# Mutating a minibinder against a PfkB domain protein

The target is a carbohydrate kinase PfkB domain-containing protein from Pseudomonadota.

Target sequence: MSHDVSVVGLYILDVLGRPVDAIPPGGNVEFIDEIRLTVAGTAGGTVVDLAKLGLNCLAVGAVGDDEKADFVIATLQRFGVDTAQMQRLKGVPTSASILNIRHNGDRPALHARGASDHFEIVGQCAGCSAGAADHPSWRNWSSGQA

Starting binder: GKKIYDAVVIEGSEPLKYDKKLPAFLIRYDKDTGKSTVQPVDAVVRENPDDPNTVLLEAYKDGELVATLTIPLPQ

The two are predicted to dock like this:
């Protein structure tokens, strides 16, 4: 009714630095041109792009209960994305990556697993239940606590 | 290691209900190649028998399960 799409999946914080060809040794400081924070993940990048195209989007996923989560949620809201279904999980950090963008454009990443990573796809071959439907269920997943 | 990262874009404004198929798109990102694919799927929310604090979002293509996402329940 109020959304064109719901985007379910991985929501992470990316910290991008450029250029970074190497980590400076010891306690040395090396100056780079830019450090950016951005909302990423397959769902995070997708929902922002769809919002920029003018769709009314609902983000569905998980973040931690930390400052990285505050940034992710605030950034989605600045793009007009409805964040009411983003869950803040206690006891885990928000998933995040450091992207070290080299002069040549390579983007090696260091990824710290967090809330969204705990909900990665588990294929049918590795102990997950098959997706056979039994019958309609009267229970529903309420999006509005209403 | 190699990671596949999925997102499911569910069309329309209908509330998510258990066991109801909704038209959706599966976006699958392969970190190793840097490429994404998009395919139409049916999305269905299921109870998670292994964890009552989560639900499963299943994506079906031509009647076959192609992806499952685990989503925490609110409260």

All structures and binding changes here come from computer modelling, not from measurement.

1. Does Y5L/I71R damage the binder's predicted interface with the target? Yes, binding likely suffers badly, and the starting design remains the incumbent. Binder Y5 rests on target L10, and binder I71, in a strand, on target V8 and V60. The variant has no reliable pose. A charge among those valines may be costly, but neither mutation is tested alone.

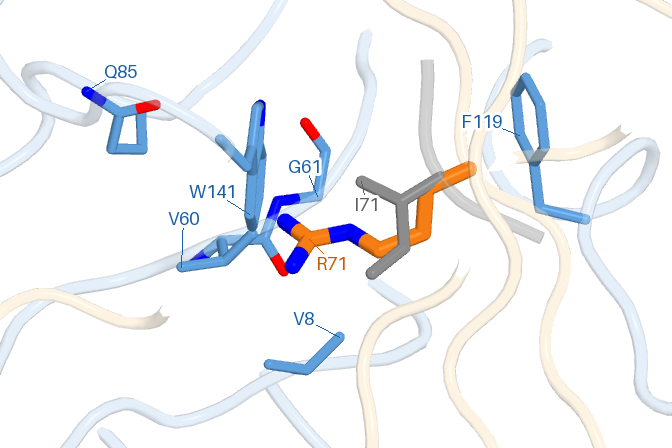
I71R, overlaid on the earlier pose near target V8, V60 and F119, with the old side chain gray, the new one orange and target residues blue. In every panel, a dashed line is a polar contact in that particular model; the description keeps to bonds found in a majority of the models.

2. Is complex formation favoured or disfavoured by Y5N? Favoured, the model says, and this variant becomes the incumbent. The smaller, polar loop residue keeps tyrosine's contact with target L10 and adds a hydrogen bond from its backbone to target T42. The pose shifts, bringing binder Y18 against target W138. Either gain could contribute.

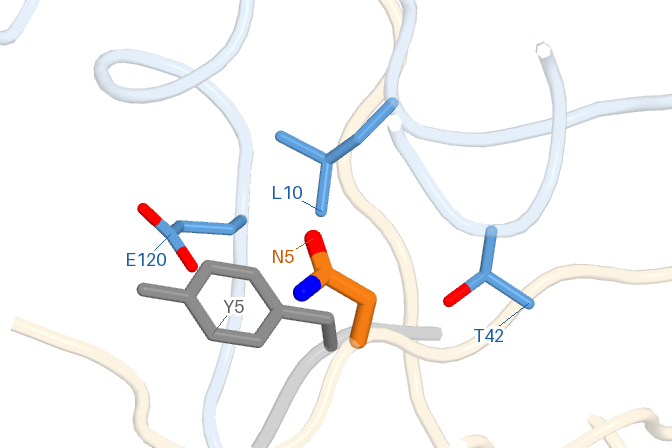
Y5N beside target L10, T42 and E120.

3. Does D6T improve predicted affinity? No, it drops sharply. Binder D6, in the first strand, only grazes target V8, G9, L10 and T42, yet threonine leaves no dependable pose. Such light contacts do not explain the loss.

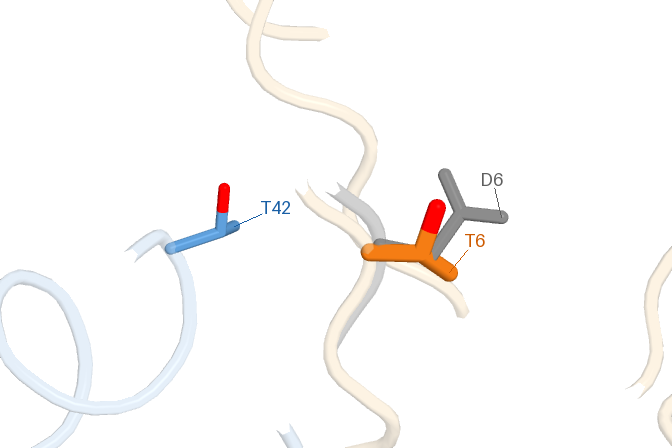
D6T, overlaid on the earlier pose beside target T42.

4. Following V8F, how does the binder compare with the incumbent? It is predicted to bind worse. Binder position 8 keeps its backbone hydrogen bond to target V8, but the pose moves: binder L69 gains target F119, while binder S13 loses target S2. The bulky ring may disturb how the paired strands sit.

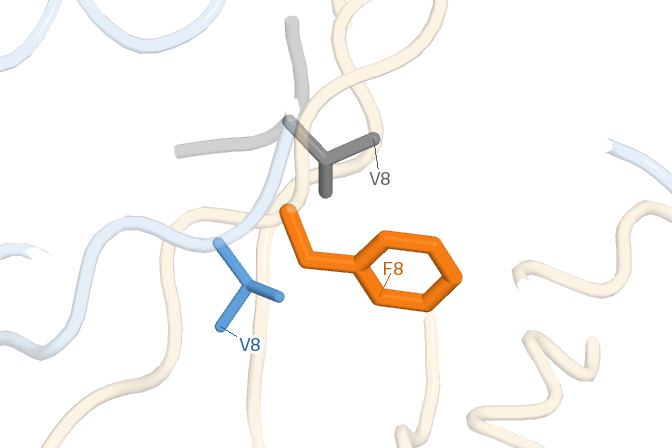
V8F beside target V8.

5. Does V9F make the binder less effective? Yes, far less in the model. Binder V9 nestles from the first strand against target V5, V7 and L50, whereas the variant finds no convincing pose. Phenylalanine is also hydrophobic, so its size or shape is the likely problem.

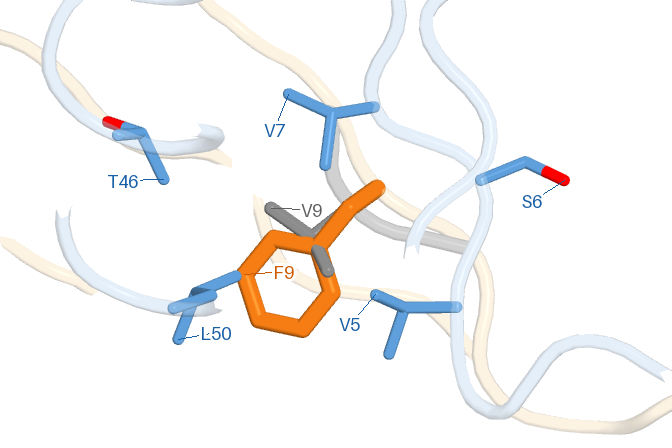
V9F, overlaid on the earlier pose among target V5, V7, T46 and L50.

6. Does K2S/P72Y damage the interface? No, it likely benefits binding, and both mutations join the incumbent. Binder K2 has no lasting contact, and serine only brushes target E120. At the end of the binder's last strand, P72 touches target A62, L89 and F119; in the shifted pose, tyrosine touches A62, Q87 and L89. Its broad ring may cover this patch better, though the pair shares the credit.

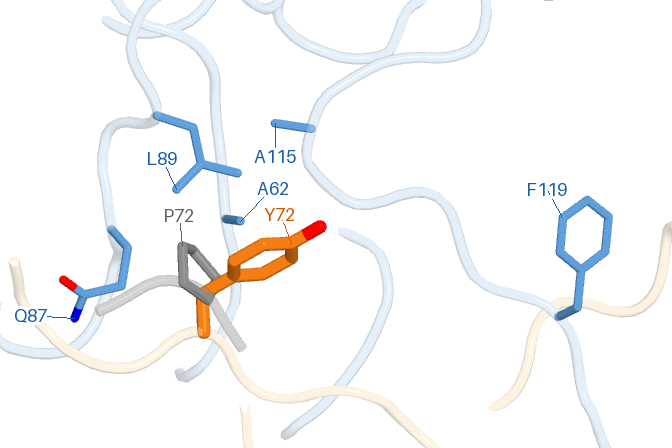
P72Y among target A62, Q87, L89 and F119.

7. Is complex formation favoured or disfavoured by L69D? Strongly disfavoured, by prediction. Binder L69, in the last strand, lies against target V8. Aspartate sits by target F119 and W141 instead, and binder V55 and L73 lose target W138. New contacts elsewhere do not compensate, probably because a charge is a poor substitute for leucine's hydrophobic packing.

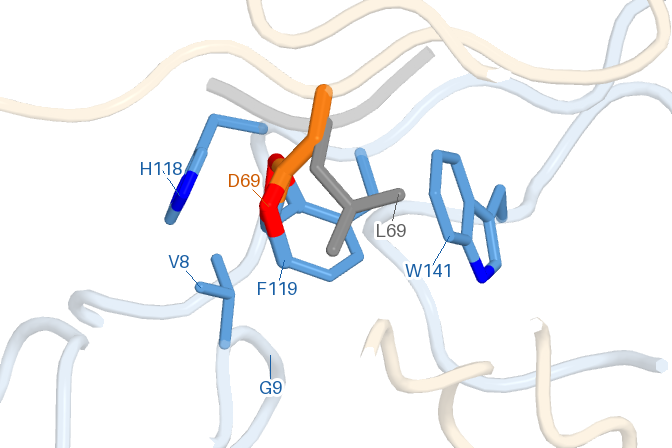
L69D near target V8, F119 and W141, with the old binder overlaid on the new pose.

8. Does L69P improve affinity? No, computed affinity falls steeply. Binder position 69 again trades target V8 for F119 as the pose moves. Proline is uncharged, so losing leucine's fit may be the common cause. Lacking a backbone NH, it could also disrupt the strand.

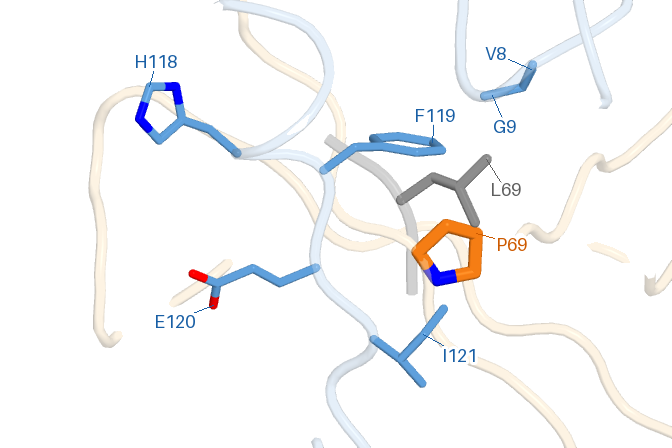
L69P near target V8, H118 and F119.

9. Following V66P, how does the binder compare with the incumbent? It is expected to bind comparably, and the incumbent stays. Although the pose shifts, neither residue at binder position 66 holds a target contact, which may be why this part of the last strand tolerates proline.

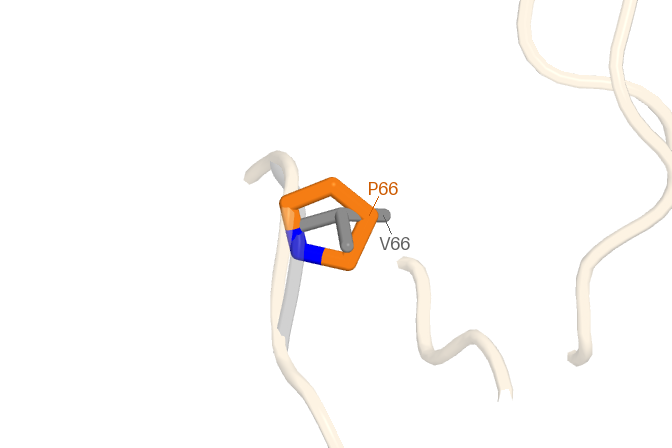
V66P, with the old binder overlaid on the new pose and no target residue close enough to draw.

10. Does A7S make the binder less effective? Yes, the model finds it less effective. Binder A7, in the first strand, fits against the helix residues T42 and A43 of the target. Serine keeps both contacts and adds hydrogen bonds to target T42 and the backbone of target L10 and A43, while binder V55 and L73 slip off target W138. The new bonds may not repay the cost of stripping water from a hydroxyl.

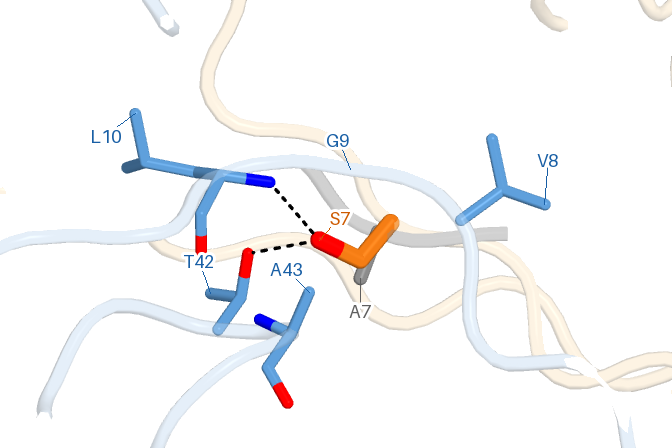
A7S beside target L10, T42 and A43.

11. Does E58H/T68R damage the interface? No, binding likely holds, but neither mutation is kept. Binder position 58 has no steady contact before or after. Binder T68 skims target E120 and I121, whereas arginine leans on target V122. Binder I4 gains target L10 as binder V55 and L73 lose target W138, so the changes may offset each other.

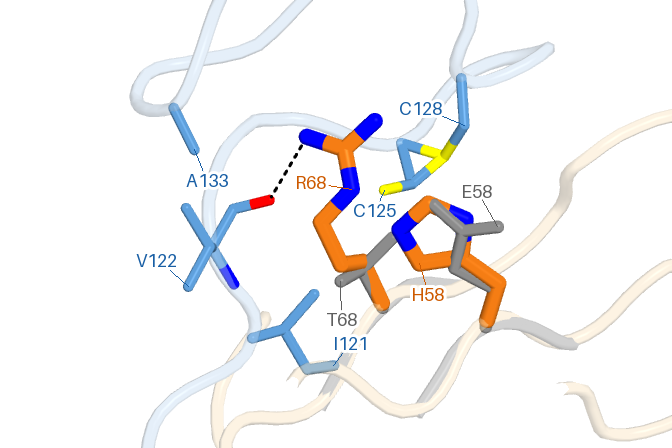
T68R and E58H near target I121, V122 and C125, with the old binder overlaid on the new pose.

12. Is complex formation favoured or disfavoured by Q75M? The prediction is that it is disfavoured. At the binder's C-terminus, glutamine and methionine both make only glancing contact with target Q87. The contacts offer no explanation.

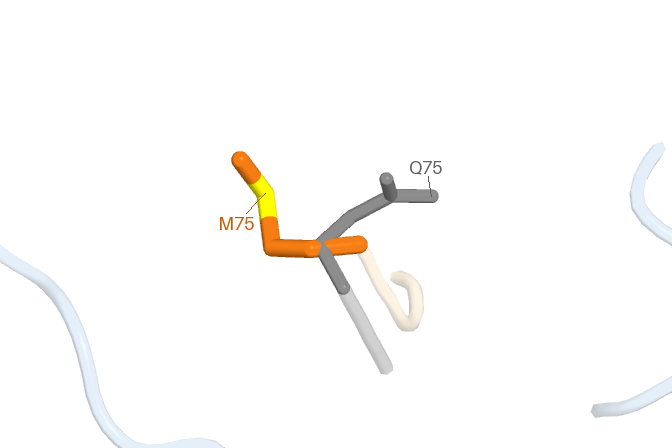
Q75M, with no target residue close enough to draw.

13. Does S2A improve affinity? No, modelled affinity is steady, and serine stays. Binder position 2 loses its faint touch on target E120, suggesting that the hydroxyl matters little. Binder V55 and L73 also leave target W138, so losing those contacts need not be costly.

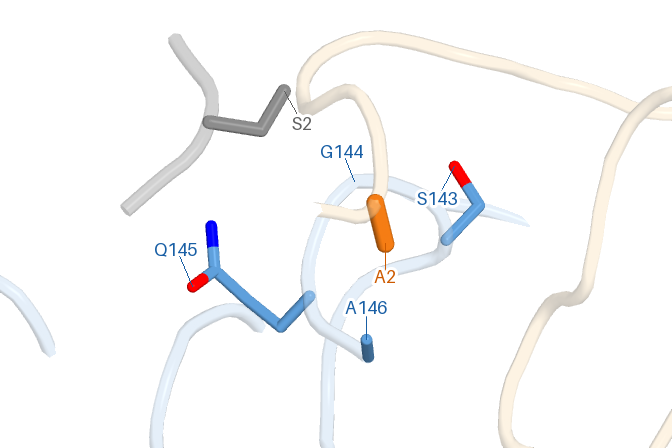
S2A near target S143 to A146, with the old binder overlaid on the new pose.

14. Following S2D/Y72P, how does the binder compare with the incumbent? It binds worse in the model. Binder D2 has no stable contact, and the restored P72 keeps target A62 and Q87 but exchanges L89 for F119. Binder N5 gains hydrogen bonds to target T42 without rescuing the variant. Since position 2 tolerates alanine, losing tyrosine is the likelier cause, though aspartate's charge is not tested alone.

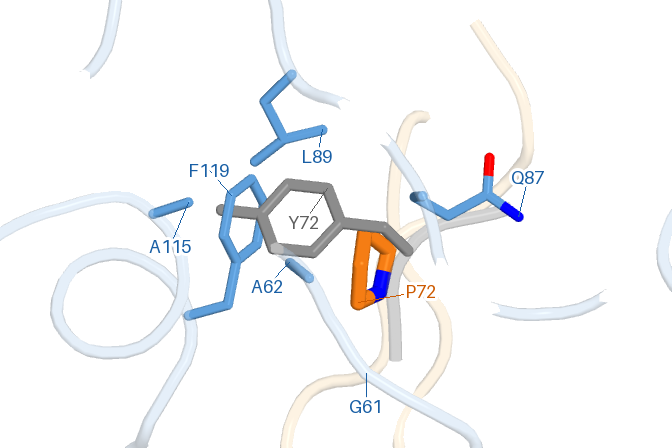
Y72P among target A62, Q87, L89 and F119.

15. Does E11P make the binder less effective? No, it is predicted to be more effective, and this variant becomes the incumbent. Binder E11, at the end of the first strand, just reaches target D4; proline lightly touches both D4 and V5. Removing a negative charge near aspartate, or stiffening the backbone, could explain a gain that these slight contacts do not.

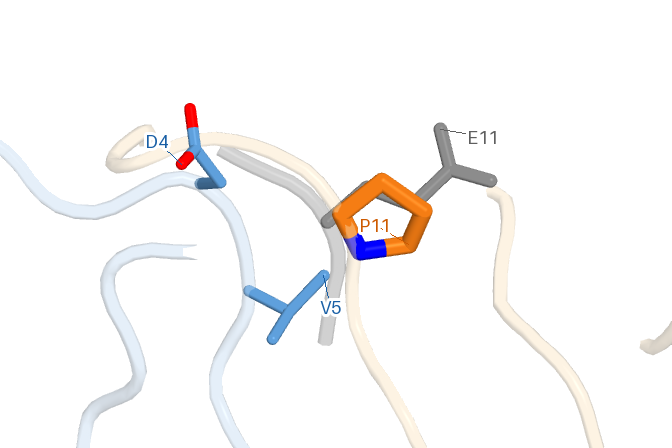
E11P beside target D4 and V5.

16. Does L16F/L69D damage the interface? Yes, binding likely suffers greatly. Binder loop residue 16 moves from target W138 to V60 and Q85, while binder position 69 leaves target V8 for F119. Binder Y18 loses target H135, and binder I71 loses target W138. L69D is harmful alone, so the effect of L16F remains unclear.

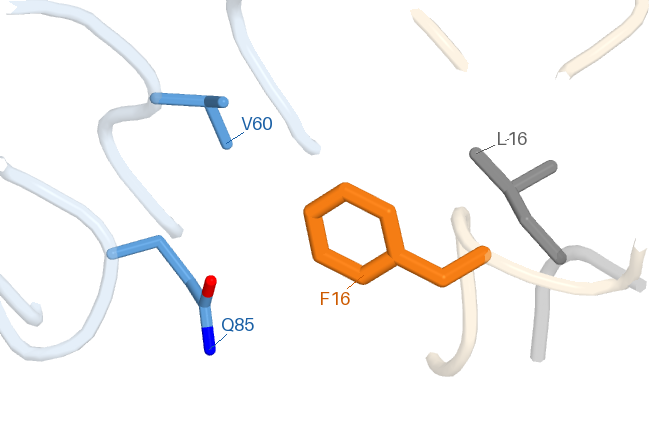
L16F beside target V60 and Q85, with the old binder overlaid on the new pose.

17. Is complex formation favoured or disfavoured by L22A/L69D? Heavily disfavoured in the model. Binder position 22 stays clear of steady target contact either way. Binder position 69 again swaps target V8 for F119, and binder L16, Y18 and I71 lose their hold on target H135 and W138. Aspartate is probably responsible, given its effect alone.

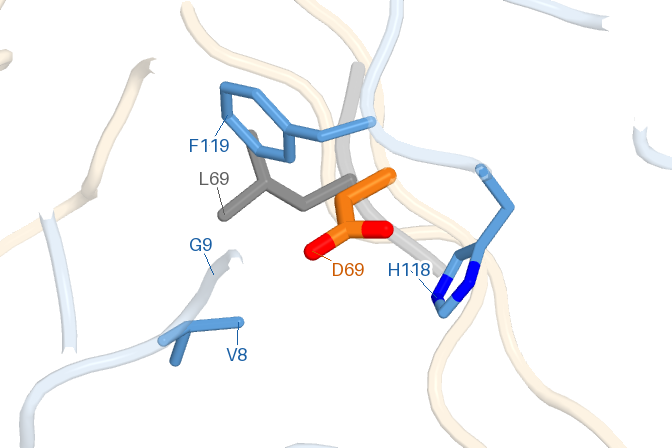
L69D near target V8, H118 and F119, with the old binder overlaid on the new pose.

18. Does I4T improve affinity? No, predicted affinity is about the same, and isoleucine stays. Binder I4, in a loop, grazes target L10 and E120, and threonine grazes only L10. Binder L16 gains target W141 while binder I71 loses target W138, apparently an even exchange.

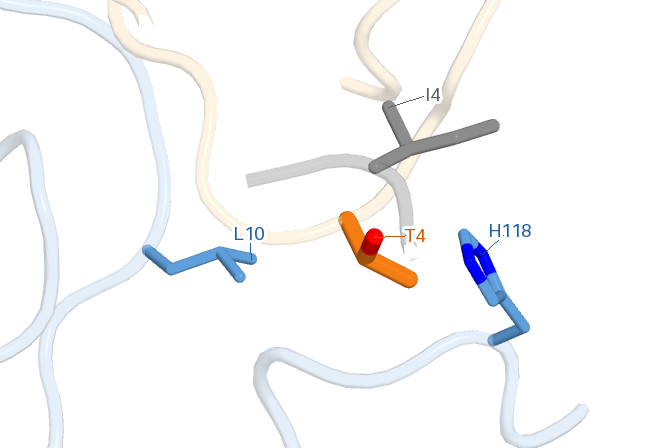
I4T near target L10 and H118.

The best design carries K2S/Y5N/E11P/P72Y. It is predicted to bind far better than the starting design, with a confidently modelled interface.

Final binder: GSKINDAVVIPGSEPLKYDKKLPAFLIRYDKDTGKSTVQPVDAVVRENPDDPNTVLLEAYKDGELVATLTIYLPQ

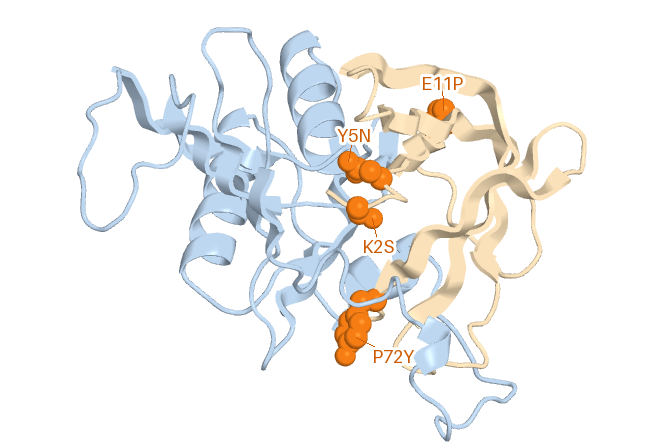
The final complex, with the target pale blue, the binder pale orange and side chains that differ from the start shown as orange spheres.

The predictions favour a binder that pairs with the target's first strand, with backbone hydrogen bonds from binder V8, I10 and G12 to target V8, S6 and D4, respectively. Along this stretch they favour compact nonpolar side chains: alanine at 7 against target T42 and A43, and valine at 8 and 9, the latter against target V5 and V7. On either side, they prefer asparagine at 5, hydrogen bonding to target T42, aspartate over threonine at 6, and proline at 11 near target D4.

Hydrophobic packing supplies much of the remaining modelled interface. Binder L57, L69 and I71 cover target V8, with leucine at 69 preferred in every comparison. Tyrosine appears to suit binder position 72, against target Q87, L89 and F119. Binder L16, Y18, L73 and P74 meet the target patch of H135, P136, W138 and W141, though none is tested alone.

The predictions argue against phenylalanine at binder positions 8 and 9, serine at 7, aspartate or proline at 69, methionine at 75 and, less certainly, arginine at 71. Positions 2, 4, 58, 66 and 68 tolerate some change.